# Redesigning an antibody against ribosomal protein uL29

The target was large ribosomal subunit protein uL29 from Gluconobacter oxydans.

Target sequence: MADTYKPADLRAKSEDELNALLLDLKREQINHRFSAATGQSENTSRVKVVRRAVARIKTLAHQSKNRAGAKTSAAKS

Starting antibody Fv, numbered sequentially along each chain: VH: EVQLVQSGAEVKKPGESLKISCKGSGYSSTDSLLGWVRQMPGKGLEWMGIINPNKGATRYSPSFQGQVTISADKSISTAYLQWSSLKASDTAMYYCARLPFTDEDNAFWGQGTLVTVSS VL: DIVMTQSPDSLAVSLGERATINCKSSQSVKYEDDGDVDLAWYQQKPGQPPKLLIYWDFLRPSGVPDRFSGSGSGTDFTLTISSLQAEDVAVYYCQQLLDFDFTFGQGTKVEIK

Predicted starting complex, target first:
Amino acid sequence: MADTYKPADLRAKSEDELNALLLDLKREQINHRFSAATGQSENTSRVKVVRRAVARIKTLAHQSKNRAGAKTSAAKS
Amino acid sequence: EVQLVQSGAEVKKPGESLKISCKGSGYSSTDSLLGWVRQMPGKGLEWMGIINPNKGATRYSPSFQGQVTISADKSISTAYLQWSSLKASDTAMYYCARLPFTDEDNAFWGQGTLVTVSS
Amino acid sequence: DIVMTQSPDSLAVSLGERATINCKSSQSVKYEDDGDVDLAWYQQKPGQPPKLLIYWDFLRPSGVPDRFSGSGSGTDFTLTISSLQAEDVAVYYCQQLLDFDFTFGQGTKVEIK
Repeated sequence: MADTYKPADLRAKSEDELNALLLDLKREQINHRFSAATGQSENTSRVKVVRRAVARIKTLAHQSKNRAGAKTSAAKS
Repeated sequence: EVQLVQSGAEVKKPGESLKISCKGSGYSSTDSLLGWVRQMPGKGLEWMGIINPNKGATRYSPSFQGQVTISADKSISTAYLQWSSLKASDTAMYYCARLPFTDEDNAFWGQGTLVTVSS
Repeated sequence: DIVMTQSPDSLAVSLGERATINCKSSQSVKYEDDGDVDLAWYQQKPGQPPKLLIYWDFLRPSGVPDRFSGSGSGTDFTLTISSLQAEDVAVYYCQQLLDFDFTFGQGTKVEIK
């Protein structure tokens, strides 16, 4: 059974917990990209889980920043 | 505490072989990519290549393909850079580095290993 | 491979003034699957290893002063030091993180005017 990152569970996490999770997921993502580039990756279901989780965490961070008045993030696309 | 600790400085002659090391300590992730960077005296940074220590997969920058060997022993959290026959032009500082995907990894660059190759 | 070109090669700036360093890539460094800009900036002082200032999607690691910021899009990127301090005298490098050649720019030396 693949791990999932449900929106409700993510909303229950602190900002620090979400940032730590995001960094761990991005590290896993780059490892999958490297495995694919060198012909060694075989866990395509985990790749999709990670991609969805990253997108969900980024959405939560964007929503929180909009409520707080969005100080500096306008520099990124 | 996460650190990358490199082997000590080397003074070699042309034609000699060399293997330098980069040991990770305090690091709990077993699937972290690790790379090697050259900096010749007074020059900029050059990426040499990368390894996945768990799988042994490597990717070399074109300038370094066939010039060096990158390897790892995951059982001791150590990566290696080696030459079969050193040249004077290999005189440089060599760094190991992790990809910058965590801000808690303040030691994502090793301290450097100075390699001097002279007759 | 992706060529990274920095400008200027050297820059002299008065204390407390803004320093701007540009980096141009020969092709996009945006990862299309998630839209992240796969670019990093490093500071290197003499006799020291490089220090990470900015990483993917212009994030700043903890411990890096907020006077350092990254911006840009497409192939044109900027490191800004909003108010130069004496300890900011160093060489600065950009690096692309998109393909696995991880190329660096040639460096920009920042000095006090």

All structures and binding outcomes here came from computer predictions, and none was measured.

## Light-chain Asp38→Leu and Phe100→Tyr

Set against the template, meaning the best design so far, this mutant was predicted to bind less well. Asp38 had formed a salt bridge with target Arg33, while Phe100 rested against target Ile30, Arg33, Phe34 and Ala37. Leucine cannot pair with a charge, and tyrosine brings a hydroxyl to a largely hydrophobic patch. Either could have hurt, but the mutant could not be placed reliably enough to tell.

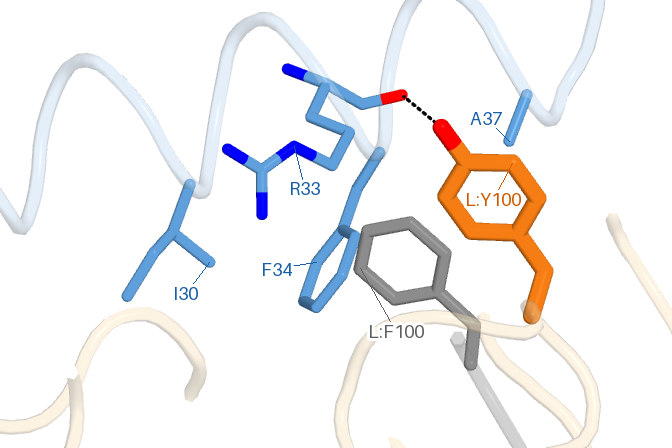
Light-chain Phe100→Tyr beside target Ile30, Arg33, Phe34 and Ala37, with the old side chain gray, the new one orange and target residues blue. The close-ups each come from a single predicted structure, whose polar contacts are dashed; a bond that most other predictions lack is treated as absent in the text.

## Heavy-chain Thr102→Trp and light-chain Tyr31→Gln

With these changes, the modelled complex was about as tight as before. Tryptophan lay against target Arg27, as threonine had. Glutamine kept tyrosine's contact with target Arg33 but not with Gln29. The antibody shifted, and target Arg33 traded its salt bridge to light-chain Asp38 for bridges to light-chain Asp33 and Asp34, suggesting that this acidic loop could compensate. The template stayed.

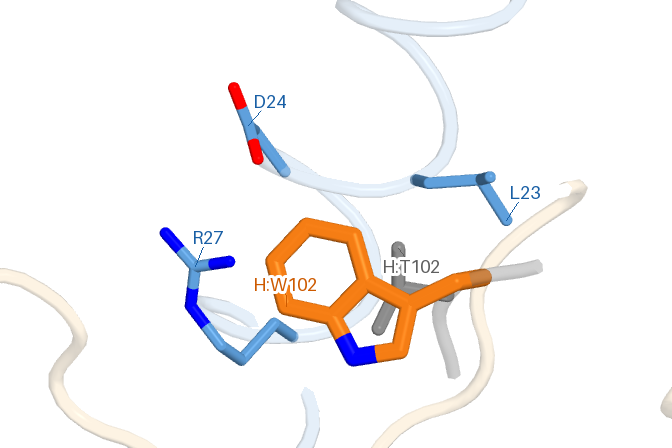
Heavy-chain Thr102→Trp with target Leu23, Asp24 and Arg27.

## Heavy-chain Asp31→Ser and light-chain Asp57→Asn

These changes left the predicted interaction essentially undisturbed. Heavy-chain residue 31 hydrogen-bonded to target Asn31 through its backbone, which serine could do as well as aspartate. Light-chain residue 57 had no lasting target contact in either form. The pose moved and shed a few contacts at no evident cost, and neither change was kept.

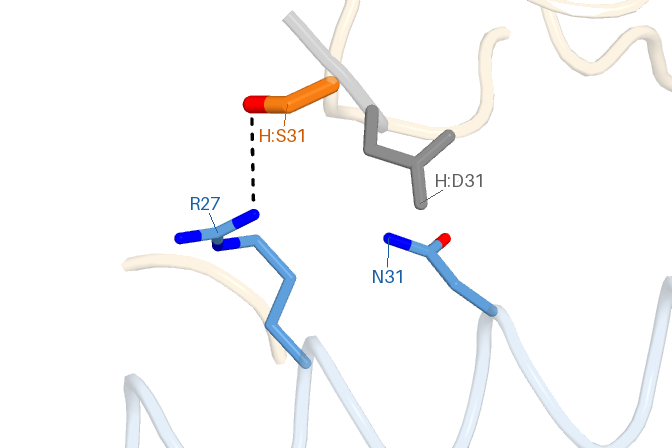
Heavy-chain Asp31→Ser with target Arg27 and Asn31.

## Heavy-chain Ser29→Tyr and Leu33→Phe

This mutant's computed affinity sank below the template's. Residue 29 made no consistent target contact before or after. Phenylalanine kept leucine's contact with target Phe34 and also reached Asn31, but the antibody shifted. Light-chain Trp56 exchanged target Leu22 for Ile30, and light-chain Asp34 lost its hydrogen bond to target Gln29. The added bulk may have disturbed the fit elsewhere.

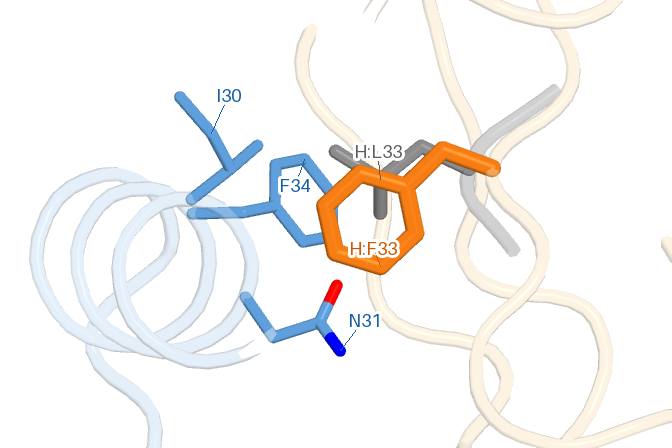
Heavy-chain Leu33→Phe with target Ile30, Asn31 and Phe34, the old binder superimposed on the new pose.

## Light-chain Asp36→Asn and Leu98→Ser

Compared with the template, this mutant was predicted to be the poorer binder. Asp36 had paired with both target Lys26 and Lys58, whereas neutral asparagine managed only a hydrogen bond to Lys58. Ser98 lacked the backbone hydrogen bond that Leu98 had made to target Arg33. In the shifted pose, light-chain Asp34 also lost its bridge to target Lys26. Weaker charge pairing was a plausible cause, though inseparable from the loss at position 98.

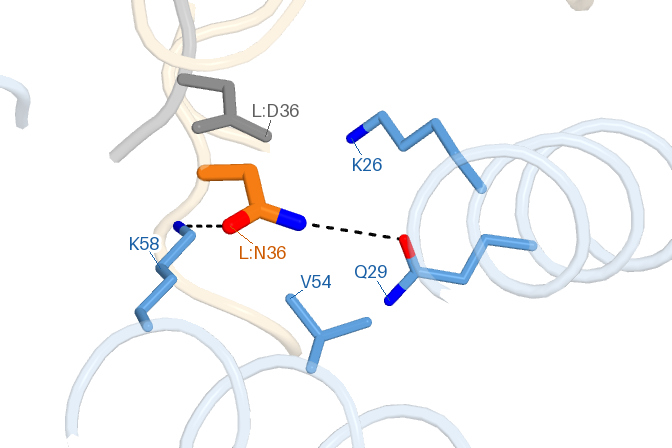
Light-chain Asp36→Asn with target Lys26, Gln29, Val54 and Lys58.

## Heavy-chain Leu33→Asn and Leu99→Pro

When these changes went in, the predicted complex weakened. The leucines had covered target Phe34 and Ile30, respectively. Asn33 hydrogen-bonded to target Asn31 instead, and Pro99 made no sustained contact. The pose also shifted, bringing heavy-chain Arg98 near the like-charged target Arg27. New hydrogen bonding apparently did not repay the lost hydrophobic packing and possible repulsion.

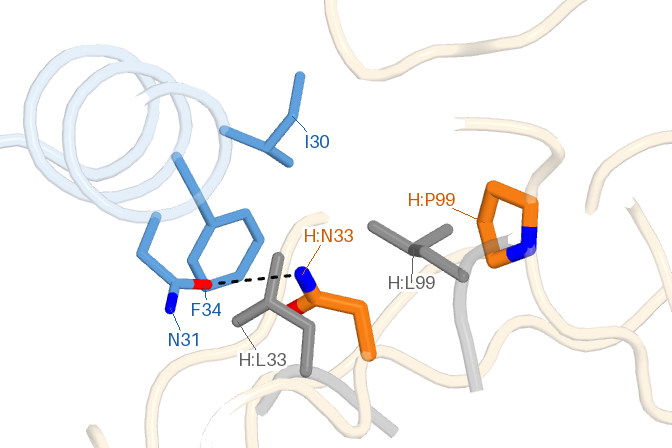
Heavy-chain Leu33→Asn and Leu99→Pro with target Ile30, Asn31 and Phe34.

## Heavy-chain Asp31→Ser and light-chain Leu59→Arg

Together, these changes reinforced the predicted interaction. Ser31 preserved the backbone hydrogen bond to target Asn31. Light-chain Leu59 had not held on to the target, but arginine hydrogen-bonded to target Asn19 and lay against Leu23. Its long hydrocarbon stem and polar tip suit such a mixed surface, although it was not tested without the serine. Light-chain Asp34 lost its hydrogen bond to target Gln29. This mutant became the template.

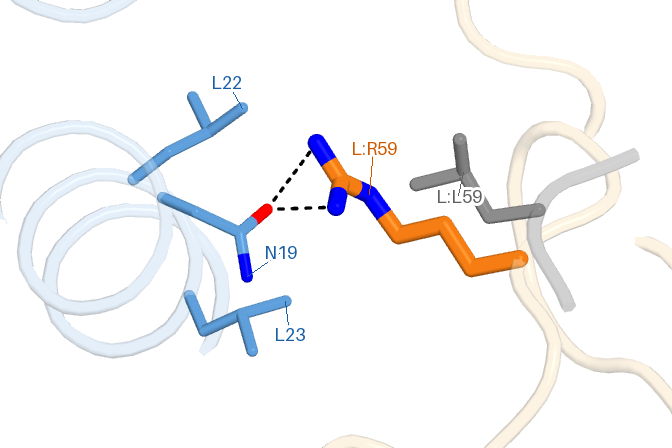
Light-chain Leu59→Arg with target Asn19, Leu22 and Leu23.

## Light-chain Asp38→Tyr and Phe100→Met

This mutant's expected affinity stayed level with the template's. Asp38, now bridging target Lys26 and Arg33, gave way to a tyrosine that hydrogen-bonded to Lys26 and touched Ile30. Methionine retained phenylalanine's contacts with target Arg33, Phe34 and Ala37 but missed Ile30. Tyrosine may have filled that gap, while a new salt bridge between heavy-chain Asp103 and target Arg27 perhaps offset the lost ones. The template was retained.

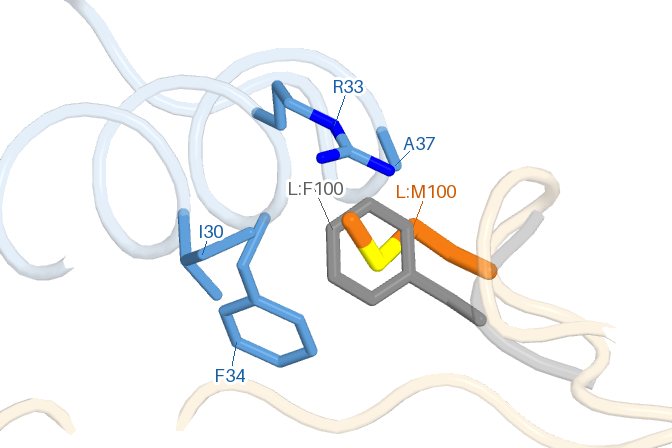
Light-chain Phe100→Met with target Ile30, Arg33, Phe34 and Ala37.

## Heavy-chain Ala57→Val and light-chain Phe100→Pro

Next to the template, this mutant's predicted binding was inferior. Valine kept alanine's contacts with target Thr38 and Gln40 and added Phe34. Proline, however, only grazed target Phe34 and Ala37 and lost phenylalanine's contacts with Ile30 and Arg33. It was probably too short to cover this patch, and it also constrains the loop's backbone.

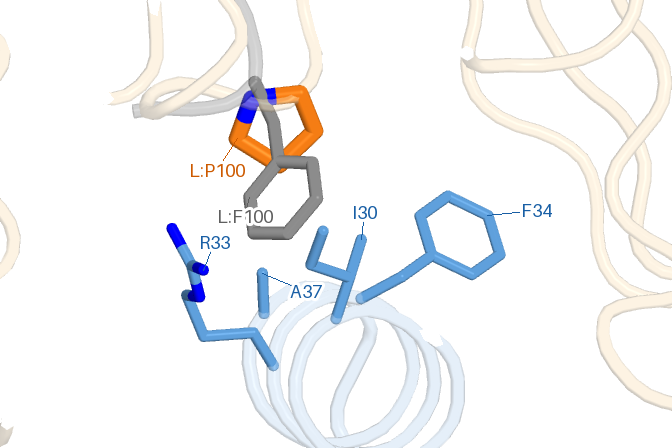
Light-chain Phe100→Pro with target Ile30, Arg33, Phe34 and Ala37.

## Heavy-chain Leu33→Ile and light-chain Tyr55→Lys

Introducing this pair loosened the modelled complex. Isoleucine still met target Phe34, as leucine had, though heavy-chain Arg59 no longer did. Tyr55, a framework residue, had leaned on target Leu23, while lysine found no stable partner. Replacing an aromatic ring with a flexible, charged chain may have left that hydrophobic spot poorly covered.

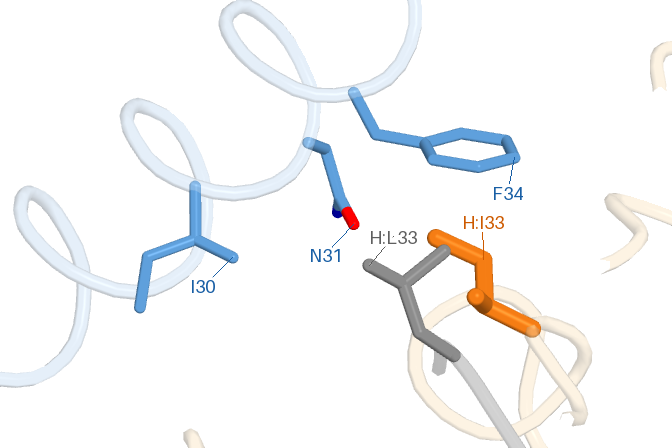
Heavy-chain Leu33→Ile with target Ile30, Asn31 and Phe34.

## Heavy-chain Ile50→Tyr and Lys55→Tyr

The two tyrosines undermined the predicted interaction. Ile50 had packed against target Phe34, whereas Tyr50 hydrogen-bonded to that residue's backbone and touched target Thr38. Tyr55 settled against target Gln40, which lysine had only brushed. Heavy-chain Arg59 also lost contact with target Phe34, so reduced packing around that ring may have outweighed the gains.

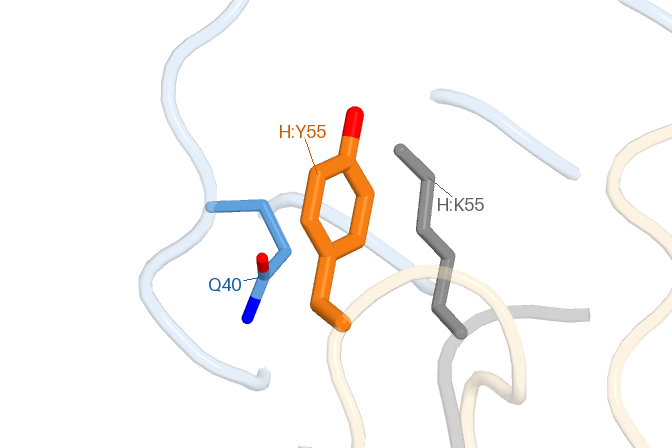
Heavy-chain Lys55→Tyr with target Gln40.

## Light-chain Tyr31→Glu and Arg59→Ile

Here the expected affinity fell below the template's. Glutamate kept tyrosine's contact with target Arg33 and added a salt bridge to it. Isoleucine lost both of arginine's contacts, with target Asn19 and Leu23, and light-chain Trp56 also let go of Leu23. The extra charge pair seemingly could not make up for the poorer grip on this end of the helix.

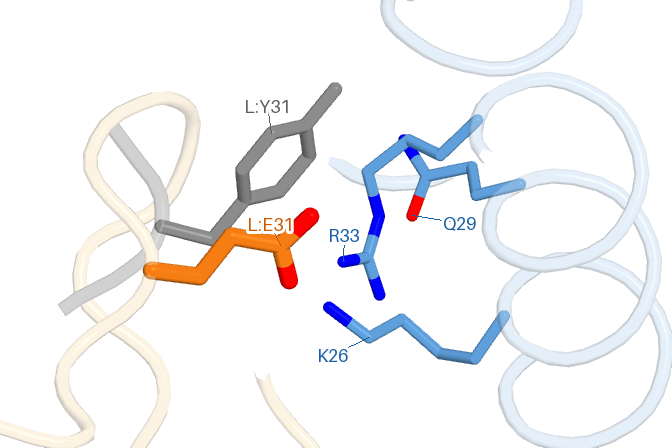
Light-chain Tyr31→Glu with target Lys26, Gln29 and Arg33.

## Heavy-chain Ser32→Tyr and light-chain Asp38→Glu

Judged against the template, this mutant's predicted binding was superior. Ser32 had made no regular target contact, but tyrosine packed against target Arg27, and aromatic rings are good partners for arginine. Glutamate kept both of aspartate's salt bridges, to target Lys26 and Arg33, with a longer reach. Light-chain Asp34 regained its hydrogen bond to target Gln29. Either change could have contributed, and both entered the template.

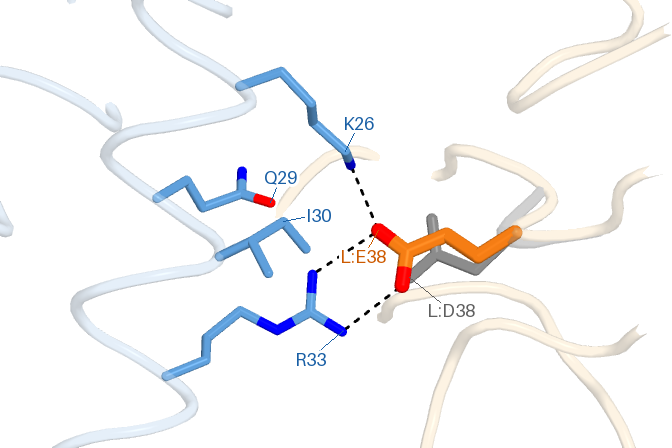
Light-chain Asp38→Glu with target Lys26, Gln29, Ile30 and Arg33.

## Heavy-chain Ser31→Gln and Leu33→Val

Once these changes were made, the computed complex was weaker. Ser31 had by now formed backbone hydrogen bonds to target Arg27 and Asn31, and glutamine kept only the latter. Valine still touched target Phe34, but being shorter than leucine, it may have fitted less snugly. Farther away, light-chain Tyr55 lost contact with target Leu23.

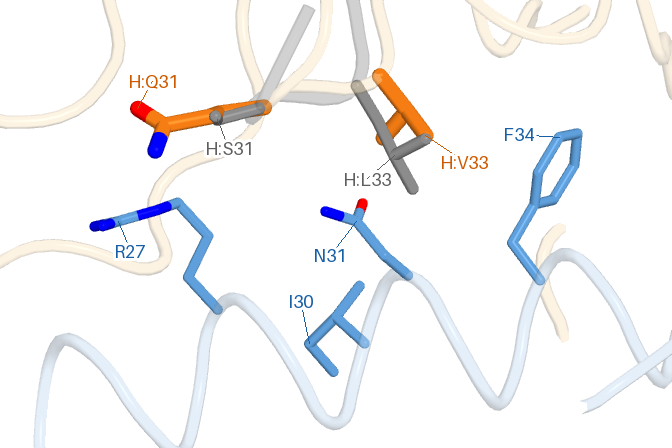
Heavy-chain Ser31→Gln and Leu33→Val with target Arg27, Ile30, Asn31 and Phe34.

## Heavy-chain Ile51→Asp and light-chain Arg59→Leu

These changes severely weakened the predicted interaction. Restoring leucine removed arginine's contacts with target Asn19 and Leu23. Light-chain Tyr55 and Trp56 also came away from target Leu23 and Leu22, respectively. Ile51 had only skimmed target Phe34, and aspartate made no lasting contact. This position usually faces into the antibody domain, so a charge there may have unsettled its loop.

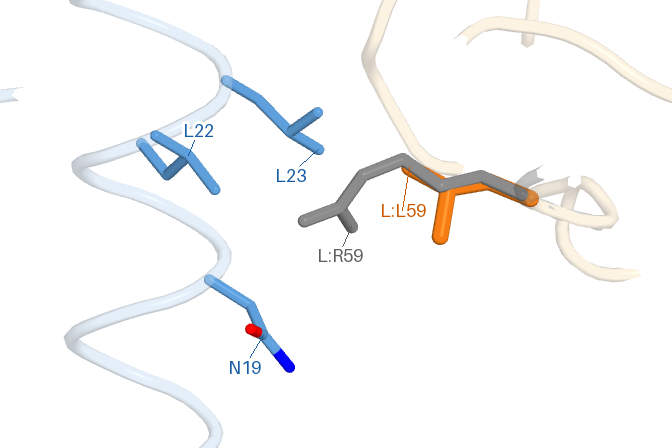
Light-chain Arg59→Leu with target Asn19, Leu22 and Leu23.

## Heavy-chain Leu33→Ile and light-chain Leu98→Gln

This mutant's predicted affinity dropped far below the template's. Isoleucine kept leucine's contact with target Phe34 and added Asn31. Glutamine, like serine earlier, lost Leu98's backbone hydrogen bond to target Arg33, hinting that leucine helped position this loop. The contacts alone did not explain so large a decline.

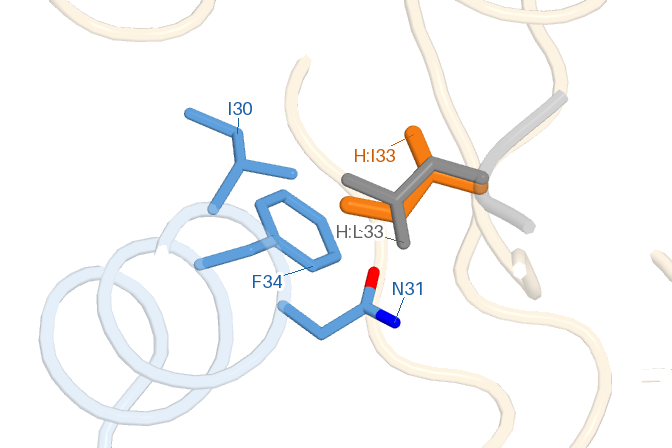
Heavy-chain Leu33→Ile with target Ile30, Asn31 and Phe34.

## The resulting design and the target's preferences

The best design carried heavy-chain Asp31→Ser and Ser32→Tyr with light-chain Asp38→Glu and Leu59→Arg. It was predicted to bind far better than the starting antibody, with moderate confidence in the modelled interface.

Final sequence: VH: EVQLVQSGAEVKKPGESLKISCKGSGYSSTSYLLGWVRQMPGKGLEWMGIINPNKGATRYSPSFQGQVTISADKSISTAYLQWSSLKASDTAMYYCARLPFTDEDNAFWGQGTLVTVSS VL: DIVMTQSPDSLAVSLGERATINCKSSQSVKYEDDGDVELAWYQQKPGQPPKLLIYWDFRRPSGVPDRFSGSGSGTDFTLTISSLQAEDVAVYYCQQLLDFDFTFGQGTKVEIK

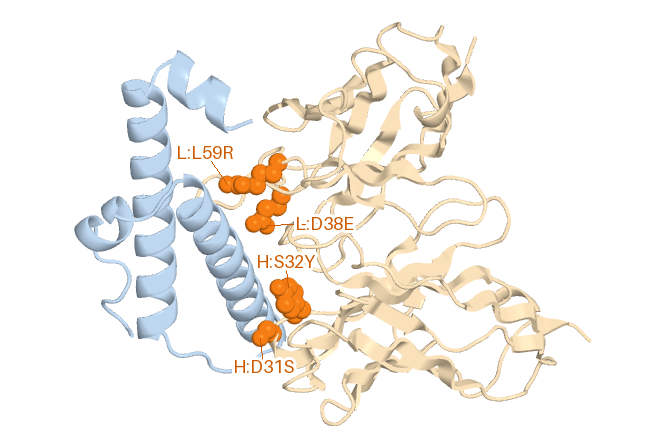
The whole final complex, with the target pale blue, the binder pale orange and side chains that differ from the start as orange spheres.

Because changes came in pairs, preferences at single positions remained inferences. Around target Ile30, Phe34 and Ala37, the predictions favored hydrophobic cover from heavy-chain Leu33, Ile50 and Phe101 and light-chain Phe100. Methionine at light-chain 100 was tolerated alongside light-chain Tyr38.

Target Lys26, Arg33, Arg51 and Lys58 were best matched by acidic side chains, supplied by light-chain Asp33, Asp34, Asp36 and Glu38. At target Asn19, Leu22 and Leu23, the predictions favored light-chain Tyr55 and Trp56 plus the long, polar-tipped light-chain Arg59. Near target Arg27, they favored a small residue at heavy-chain 31 beside an aromatic one at 32.

The predictions argued against replacing heavy-chain Leu33 or light-chain Leu98, since every mutant that did so fared worse. Other changes to avoid were proline at heavy-chain 99 or light-chain 100, a charge at heavy-chain 51 or light-chain 55, and loss of the charge at light-chain 36 or 59.